A phenylalanine on a strand of bacterial 3,4-dihydroxy-2-butanone 4-phosphate synthase, the target, lay amid a nonpolar patch bordered by loops and charged side chains. A 64-residue minibinder was modelled with two helices across this site. All structures were predicted, and every effect came from comparing computed interfaces rather than from measurement.

Target sequence: MTLSTIEDALETLARGGMVVVVDDEDRENEGDIIVASEHVTSETIAFMMKHARGLVCIAMEGDRLDALGIPLMVPNNTEYLKTAFTVSVDYIHGTTTGISAADRATTVRALMDEASAAEDFARPGHVFPLRSHPDGVLGRPGHTEAAVDLARMIGKKPSGVICEVANDDGTMARLPDLVVFCELHGLPLISIEELIRYRMRCDQSASAAAA

Starting binder: GKRERFERRLRRLSAAYRRRLIELERQAIENPEEMDDDEFVRRLRKIVMETDYQYEMIAEDYLS

This is the structural model for those sequences.
């Protein structure tokens, strides 16, 4: 099975579906489920918890995290290639412990809601915001940046929920495992490398048109 | 009753989870040379995966 096209992945995301994104073997060499944060439901999170069993994170732009007062979890985590984990959060209204799929979906939607304020979130929590590079995958070739870029490309708020895919034995799924996972669940599988190429073609076309 | 026991178990699970997470964050801040990015993520995954597993067991027991 070959990788899916970026266009197919975008169509799936636009319908509210999930895609799997695999990064470079020289980076994390991992695959993450990604869905646009605006499309997250309790059922989305439940699928991630049951079948992928990785960390449930939400990729967000730095400006949004700053507006909510959500800082980096480790103050000196500034290395370009490291995942920029922030303090984890749970939304406090209409939830209980924050751990259930429904509570996590509520937290994700609250993070996207412009009416939310910093005091609406308990810290720490069960949802892990990740600070995205402002240039997306062209600035940092990570799953965080891919999620934000993909959401933006389908016309949604620039945020995606990410969950790492683990094998049944607890090891992280690699490309051969991810092919099987995606065939089993009917999910598109794309690479960050191809997303970078796609972005370069789009940016080059936009620049030429403006000239 | 059954519902009250379920809710109590979830509150205890959540409290234990938060303590473990706070301690991990403290260790990462205080011992940055011993806690590189890979080790931090490994420990975080362990806390989350163990907690999610325990939640599943509590939820299954409640629904049985």
């Amino acid at each position: 099975m070959t990788l899916s096209t970026i266009e197919d992945a975008l169509e799936t995301l636009a319908r509210g579906g999930m895609v799997v994104v695999v990064d470079d073997e020289d980076r994390e060499n991992e695959g993450d489920i990604i869905v646009a944060s605006e499309h997250v439901t309790s059922e989305t999170i439940a699928f991630m918890m049951k079948h992928a069993r990785g960390l449930v994170c939400i990729a967000m732009e730095g400006d949004r995290l700053d507006a909510l007062g959500i800082p980096l979890m480790v103050p000196n985590n500034t290395e370009y290639l490291k995942t920029a984990f922030t303090v984890s959060v749970d939304y406090i209204h209409g939830t209980t412990t924050g751990i259930s799929a429904a509570d996590r979906a509520t937290t994700v939607r609250a993070l996207m809601d412009e009416a939310s304020a910093a005091e609406d979130f308990a810290r720490p929590g069960h949802v892990f915001p990740l600070r995205s590079h402002p240039d997306g995958v062209l600035g940092r070739p990570g799953h965080t940046e891919a999620a934000v870029d993909l959401a933006r490309m389908i016309g949604k708020k620039p945020s995606g929920v990410i969950c790492e895919v683990a094998n049944d034995d607890g090891t992280m799924a690699r490309l051969p495992d991810l092919v099987v996972f995606c065939e089993l669940h009917g999910l598109p599988l794309i690479s960050i490398e191809e997303l970078i190429r796609y972005r370069m073609r789009c940016d080059q076309s936009a620049s030429a048109a403006a000239a | 009753g059954k519902r009250e026991r379920f809710e109590r178990r979830l509150r205890r699970l959540s409290a234990a989870y938060r303590r473990r997470l706070i301690e991990l964050e403290r260790q990462a801040i205080e011992n940055p040379e011993e806690m590189d990015d890979d080790e931090f993520v490994r420990r975080l995954r362990k806390i989350v995966m163990e907690t999610d597993y325990q939640y599943e067991m509590i939820a299954e027991d409640y629904l049985s």

That phenylalanine, the target's Phe128, touched the binder's Leu21, Leu44 and Val48. Each mutant was made from, and compared with, the best design so far, called the parent sequence.

## Mutant 1: positions 11, 21 and 55

Arg11Thr, Leu21Gly and Tyr55Phe came together. Arg11 had grazed the target's Thr97, Leu21 had rested on its Pro124 and Phe128, and Tyr55 had covered its Met49, Ile99 and Ser100. After these edits, the predicted affinity was far lower. No reliable complex emerged. Glycine, which removes a side chain and loosens helices, was a plausible but unproven cause.

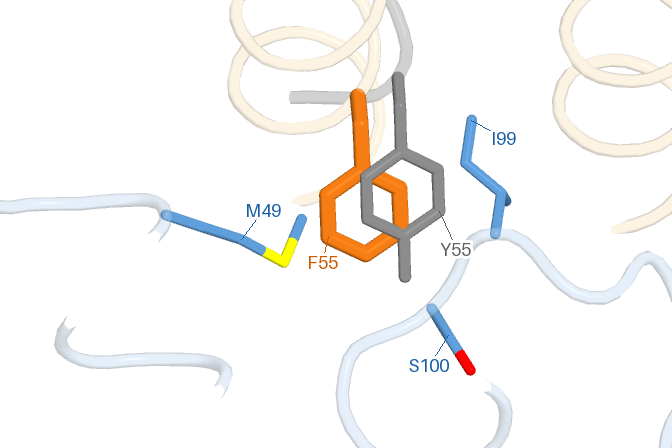
Tyr55Phe beside the target's Met49, Ile99 and Ser100, with the old side chain gray, the new one orange and target residues blue. The close-ups each come from a single predicted structure, whose polar contacts are dashed; the discussion ignores those that don't recur across predictions.

## Mutant 2: position 44

Leu44Met replaced a leucine seated against the target's Leu55, Phe85 and Phe128. With this edit, computed binding came out weaker than for the parent sequence. Methionine kept both phenylalanines but traded Leu55 for the target's Met73, and binder Arg45 lost its salt bridge to target Glu30. The branched leucine apparently fitted this hollow better.

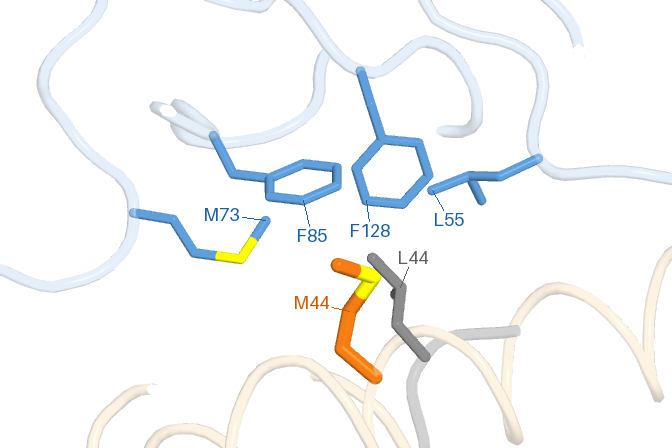
Leu44Met among the target's Leu55, Met73, Phe85 and Phe128.

## Mutant 3: positions 18, 29 and 52

This mutant combined Arg18Asn, Ile29Leu and Asp52Tyr. Arg18 had paired with the target's Asp90 and hydrogen-bonded to its backbone at Thr97 and Pro124; Ile29 had touched its Pro75, and Asp52 had paired with its Arg104. For predicted binding, the combination was severely detrimental. The binder could not be placed with confidence, perhaps because salt bridges were removed from both helices at once.

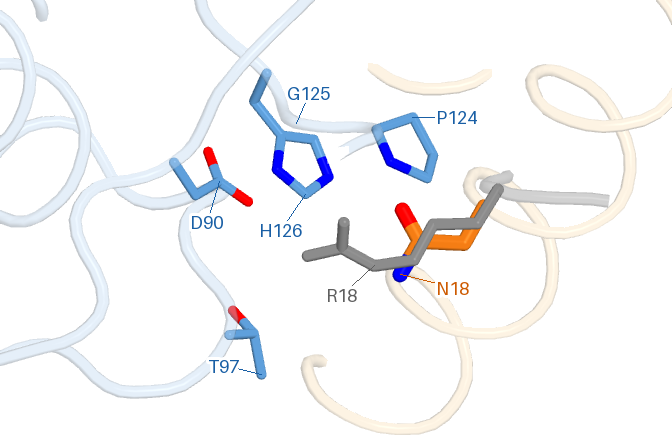
Arg18Asn near the target's Asp90, Thr97 and Pro124.

## Mutant 4: position 28

Ala28Tyr enlarged a residue that scarcely reached the target's Val74. In the model, the variant looked like a worse binder than the parent sequence. The ring only brushed target Val74 and Pro75. The first helix gained contacts with the target's Thr97 and Ile99 but lost others with its Met73, Pro75 and Phe128, suggesting that the added bulk had shifted it.

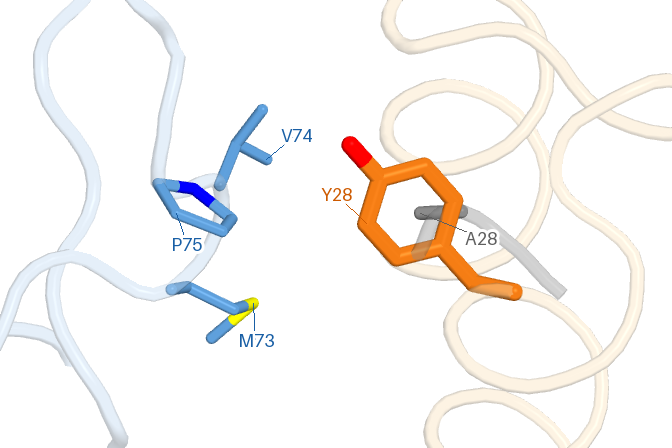
Ala28Tyr beside the target's Met73, Val74 and Pro75.

## Mutant 5: position 21

Leu21Val shortened the side chain spanning the target's Pro124 and Phe128. Set against this mutant, the parent sequence was predicted to be the better binder. Valine kept only Pro124, and binder Ile29 lost target Pro75. Leucine's extra length seemed necessary to reach the phenylalanine.

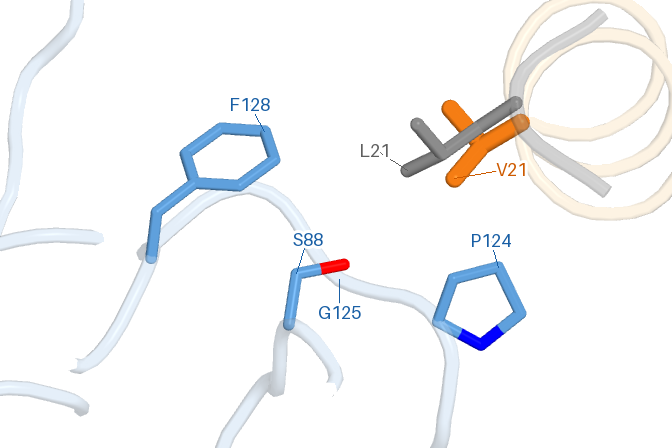
Leu21Val with the target's Pro124 and Phe128.

## Mutant 6: positions 17, 45 and 55

The edits were Tyr17Asn, Arg45Val and Tyr55Glu. Tyr17 had lain on the target's Gly125 and His126, hydrogen-bonding to the glycine backbone. Arg45 had formed salt bridges with target Glu30 and Glu164, and Tyr55 had covered target Met49, Ile99 and Ser100. After these edits, the expected affinity was much lower. No dependable binding mode remained. Lost charge pairing and lost aromatic packing could both have contributed.

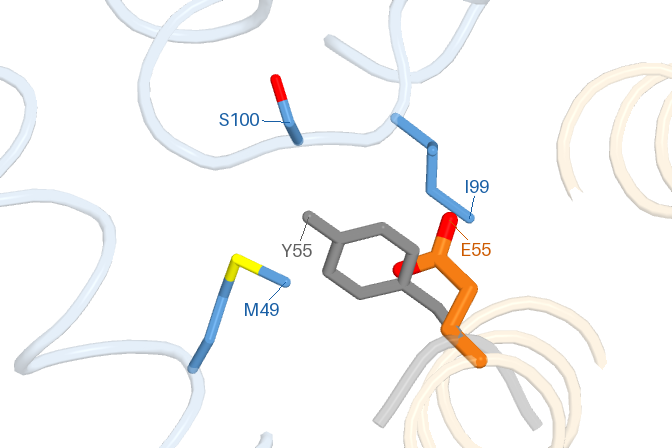
Tyr55Glu laid onto the parent sequence's pose, near the target's Met49, Ile99 and Ser100.

## Mutant 7: positions 29, 44 and 45

Ile29Asp, Leu44Gln and Arg45Ala replaced, respectively, the residues meeting the target's Pro75, its patch around Phe128, and its Glu30 and Glu164. With these edits, modelled binding came out far weaker than for the parent sequence. The binder's position became uncertain. Polar groups are costly to bury against nonpolar surfaces, and alanine cannot form salt bridges, but these effects could not be separated.

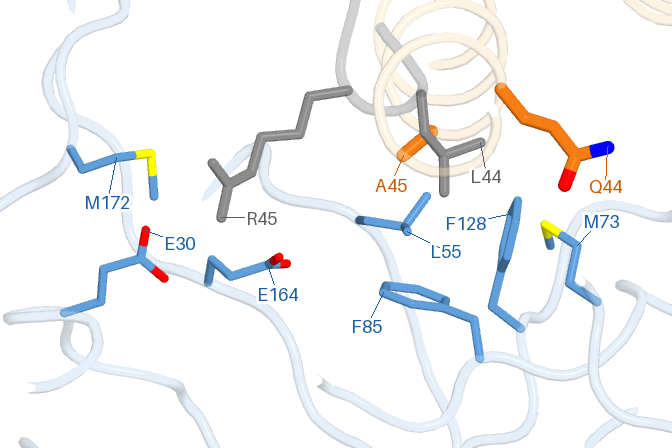
Leu44Gln and Arg45Ala with the target's Glu30, Leu55, Phe85, Phe128 and Glu164.

## Mutant 8: position 25

Glu25Arg reversed the charge of a residue resting on the target's Met73. As far as predicted binding went, the edit was strongly beneficial. Arginine kept that contact, reached target Val87 and hydrogen-bonded to the target backbone at Leu72 and Met73. Unlike glutamate, it can donate hydrogen bonds to a loop's carbonyl oxygens, which probably explained the gain. This mutant became the parent sequence.

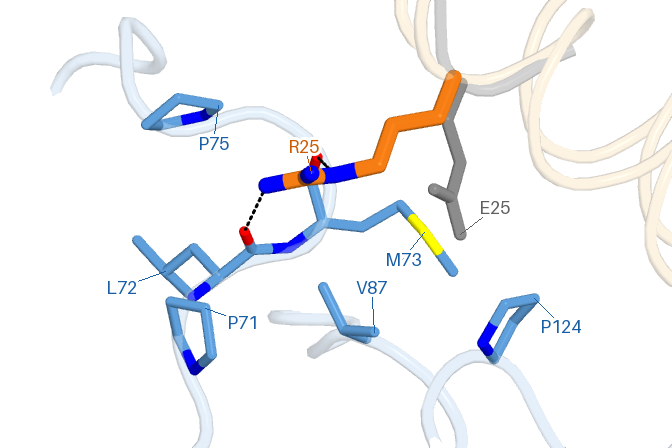
Glu25Arg beside the target's Leu72, Met73 and Val87.

## Mutant 9: position 18

Arg18Lys changed the residue that held the target's Asp90 and its backbone at Thr97 and Pro124. In the prediction, the variant looked neither better nor worse at binding than the parent sequence. Lysine lost the backbone bonds but kept the salt bridge and the packing against Pro124, while binder Ser14 gained a hydrogen bond to target His126. Keeping the charge may have sufficed. The edit was set aside.

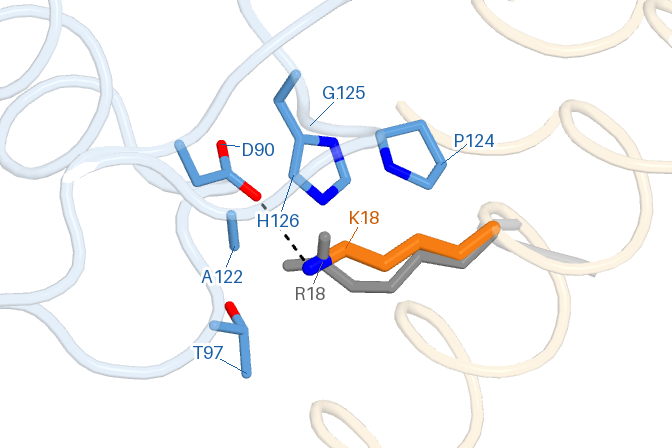
Arg18Lys with the target's Asp90, Thr97, Pro124 and His126.

## Mutant 10: positions 11, 28 and 52

Arg11Gln and Ala28Ser altered residues that skimmed the target's Thr97 and Val74, while Asp52Tyr replaced the partner of its Arg104. Had these edits been adopted, predicted binding would have fallen below that of the parent sequence. Gln11 and Ser28 stayed marginal, Tyr52 lay against Arg104 and hydrogen-bonded to it, and the binder's own Met49 reached target Arg53 and Gly54. The lost salt bridge was the likeliest cause, though it was not isolated.

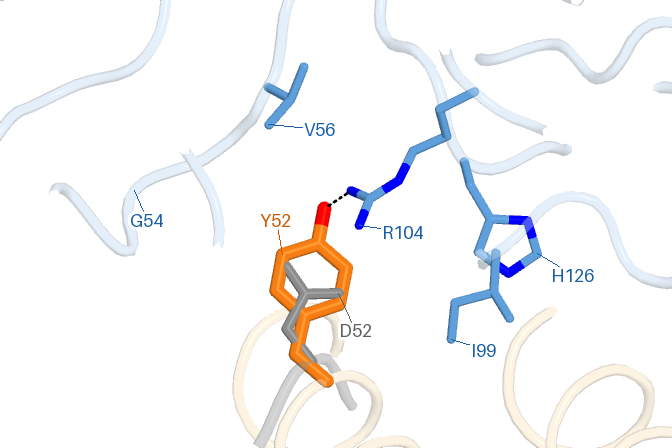
Asp52Tyr near the target's Gly54, Ile99 and Arg104.

## Mutant 11: position 29

Ile29Thr put a smaller, more polar residue where isoleucine had met the target's Pro75. After this edit, the computed affinity was about the same. Threonine still touched the proline, suggesting that this edge of the site required little bulk. The parent sequence was retained.

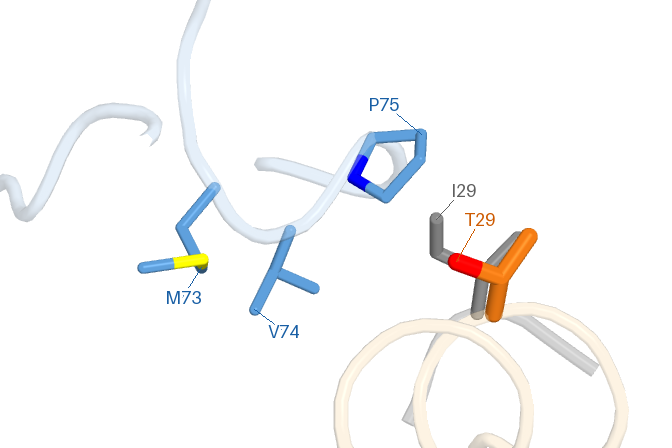
Ile29Thr beside the target's Val74 and Pro75.

## Mutant 12: positions 10, 18 and 37

Leu10Val, Arg18Lys and Asp37Tyr were made together. Leu10 had hardly reached the target's Thr97, Arg18 had held its Asp90 and nearby backbone, and Asp37 had leaned on its Lys82. With these edits, predicted binding came out stronger than for the parent sequence.

Val10 and Arg11 settled against target Thr97, Lys18 kept the salt bridge and the Thr97 backbone bond, and binder Ser14 bonded to target His126. Tyr37 lay against the target's Val74 and Lys82 and hydrogen-bonded to its backbone at Thr83 and Phe85. Because Arg18Lys alone had been neutral, the tyrosine's reach and hydroxyl offered a plausible explanation, although Val10 may have contributed. All three edits passed into the new parent sequence.

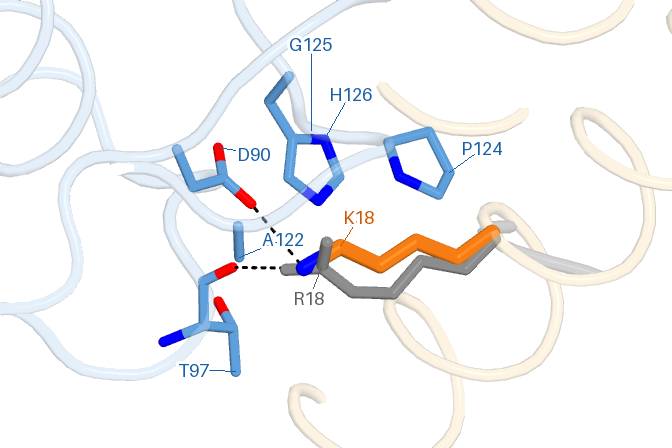
Arg18Lys in this mutant, near the target's Asp90, Thr97 and Pro124.

## Mutant 13: position 45

Arg45Glu reversed the charge of a residue that now lay along the target's Leu55 and paired with its Glu164. For modelled binding, the edit was highly detrimental. No trustworthy arrangement of the two proteins was found, probably because a carboxylate facing target Glu164 and nearby Glu30 turned attraction into repulsion.

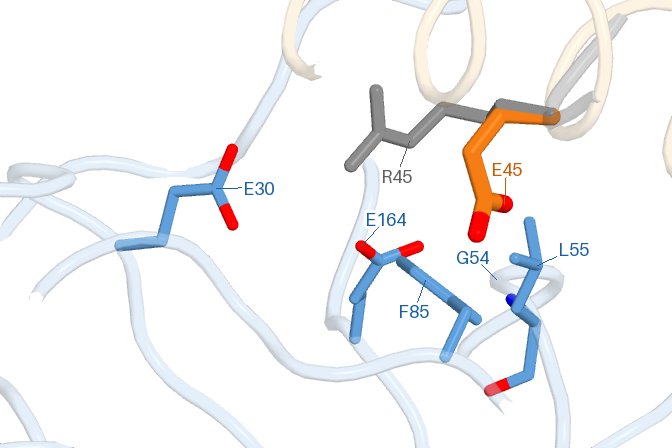
Arg45Glu laid onto the parent sequence's pose, with the target's Glu30, Leu55 and Glu164.

## Mutant 14: position 29

Ile29Leu moved the branch point of the side chain touching the target's Pro75. The modelled variant looked about as good a binder as the parent sequence. Leucine added a contact with target Val74, while binder Lys18 lost its bond to the target's Thr97 backbone. The position again seemed tolerant, and the edit was not kept.

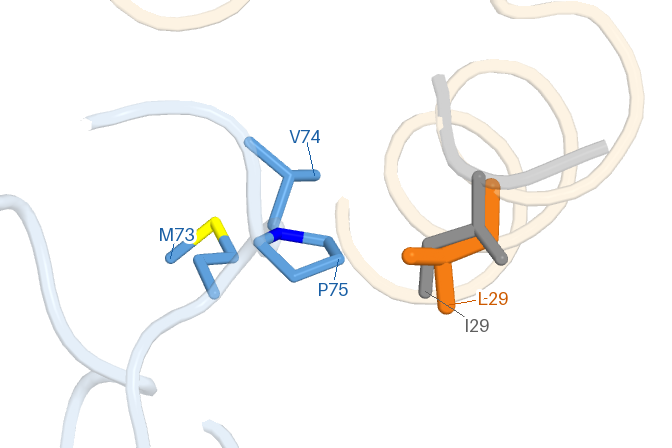
Ile29Leu with the target's Met73, Val74 and Pro75.

## Mutant 15: position 48

Val48Glu introduced a charge where valine had nestled against the target's Leu55 and Phe128. Against this mutant, the parent sequence was expected to be by far the better binder. The complex could no longer be modelled reliably. Glutamate would presumably have had to shed its water against side chains that offered no hydrogen bonds in return.

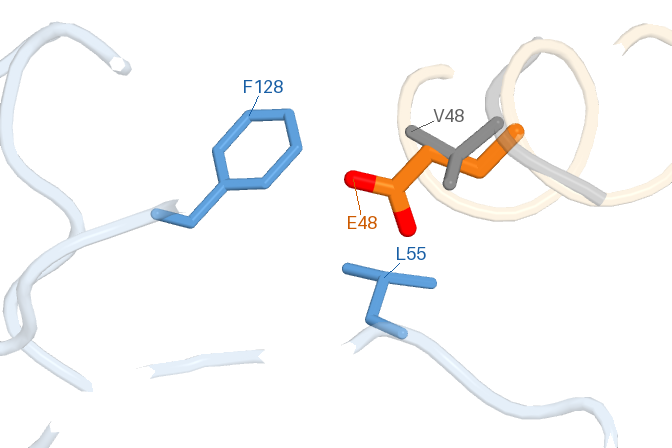
Val48Glu laid onto the parent sequence's pose, beside the target's Leu55 and Phe128.

## Mutant 16: position 17

Tyr17His exchanged the ring lying on the target's Gly125 and His126. After this edit, the predicted affinity was essentially unchanged. Histidine preserved the hydrogen bond to the Gly125 backbone and touched target His126 and Phe128, so either polar ring appeared adequate. Tyrosine was retained.

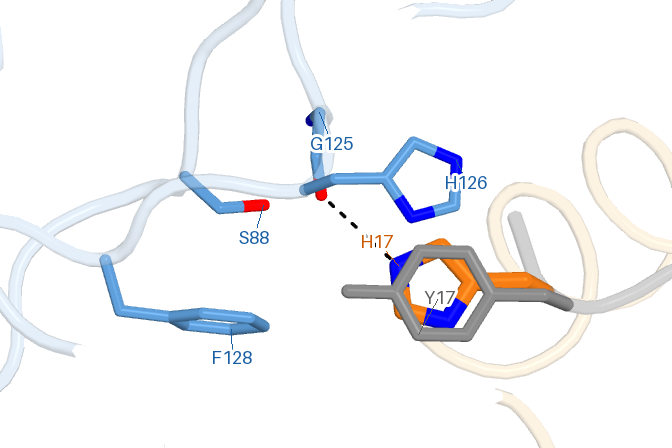
Tyr17His near the target's Gly125, His126 and Phe128.

## The resulting design

Mutant 12 was the best overall. It carried Leu10Val, Arg18Lys, Glu25Arg and Asp37Tyr, had a confidently modelled interface, and was predicted to bind far better than the starting design.

Final binder: GKRERFERRVRRLSAAYKRRLIELRRQAIENPEEMDYDEFVRRLRKIVMETDYQYEMIAEDYLS

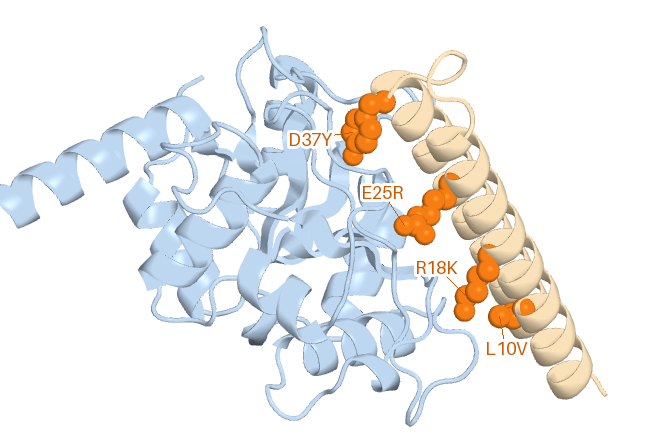
The final complex, with the target pale blue, the binder pale orange and the side chains that differ from the start as orange spheres.

## What the target asked of a binder

The predictions favored a nonpolar center over the target's Phe128 and its neighbors, with leucines at binder positions 21 and 44 and valine at 48. Around it they favored complementary charges: arginine or lysine at 18 for target Asp90, arginine at 45 for target Glu164, and probably aspartate at 52 for target Arg104.

The target's loops suited side chains that could both pack and hydrogen-bond to backbone: most clearly arginine at binder position 25, tyrosine or histidine at 17 and, less certainly, tyrosine at 37. Position 29 accepted isoleucine, leucine or threonine, while the binder's Tyr55, beside target Ile99, was never tested alone.

The predictions argued against glutamate at binder positions 45 and 48, a shorter side chain at 21, methionine at 44 and a bulky ring at 28.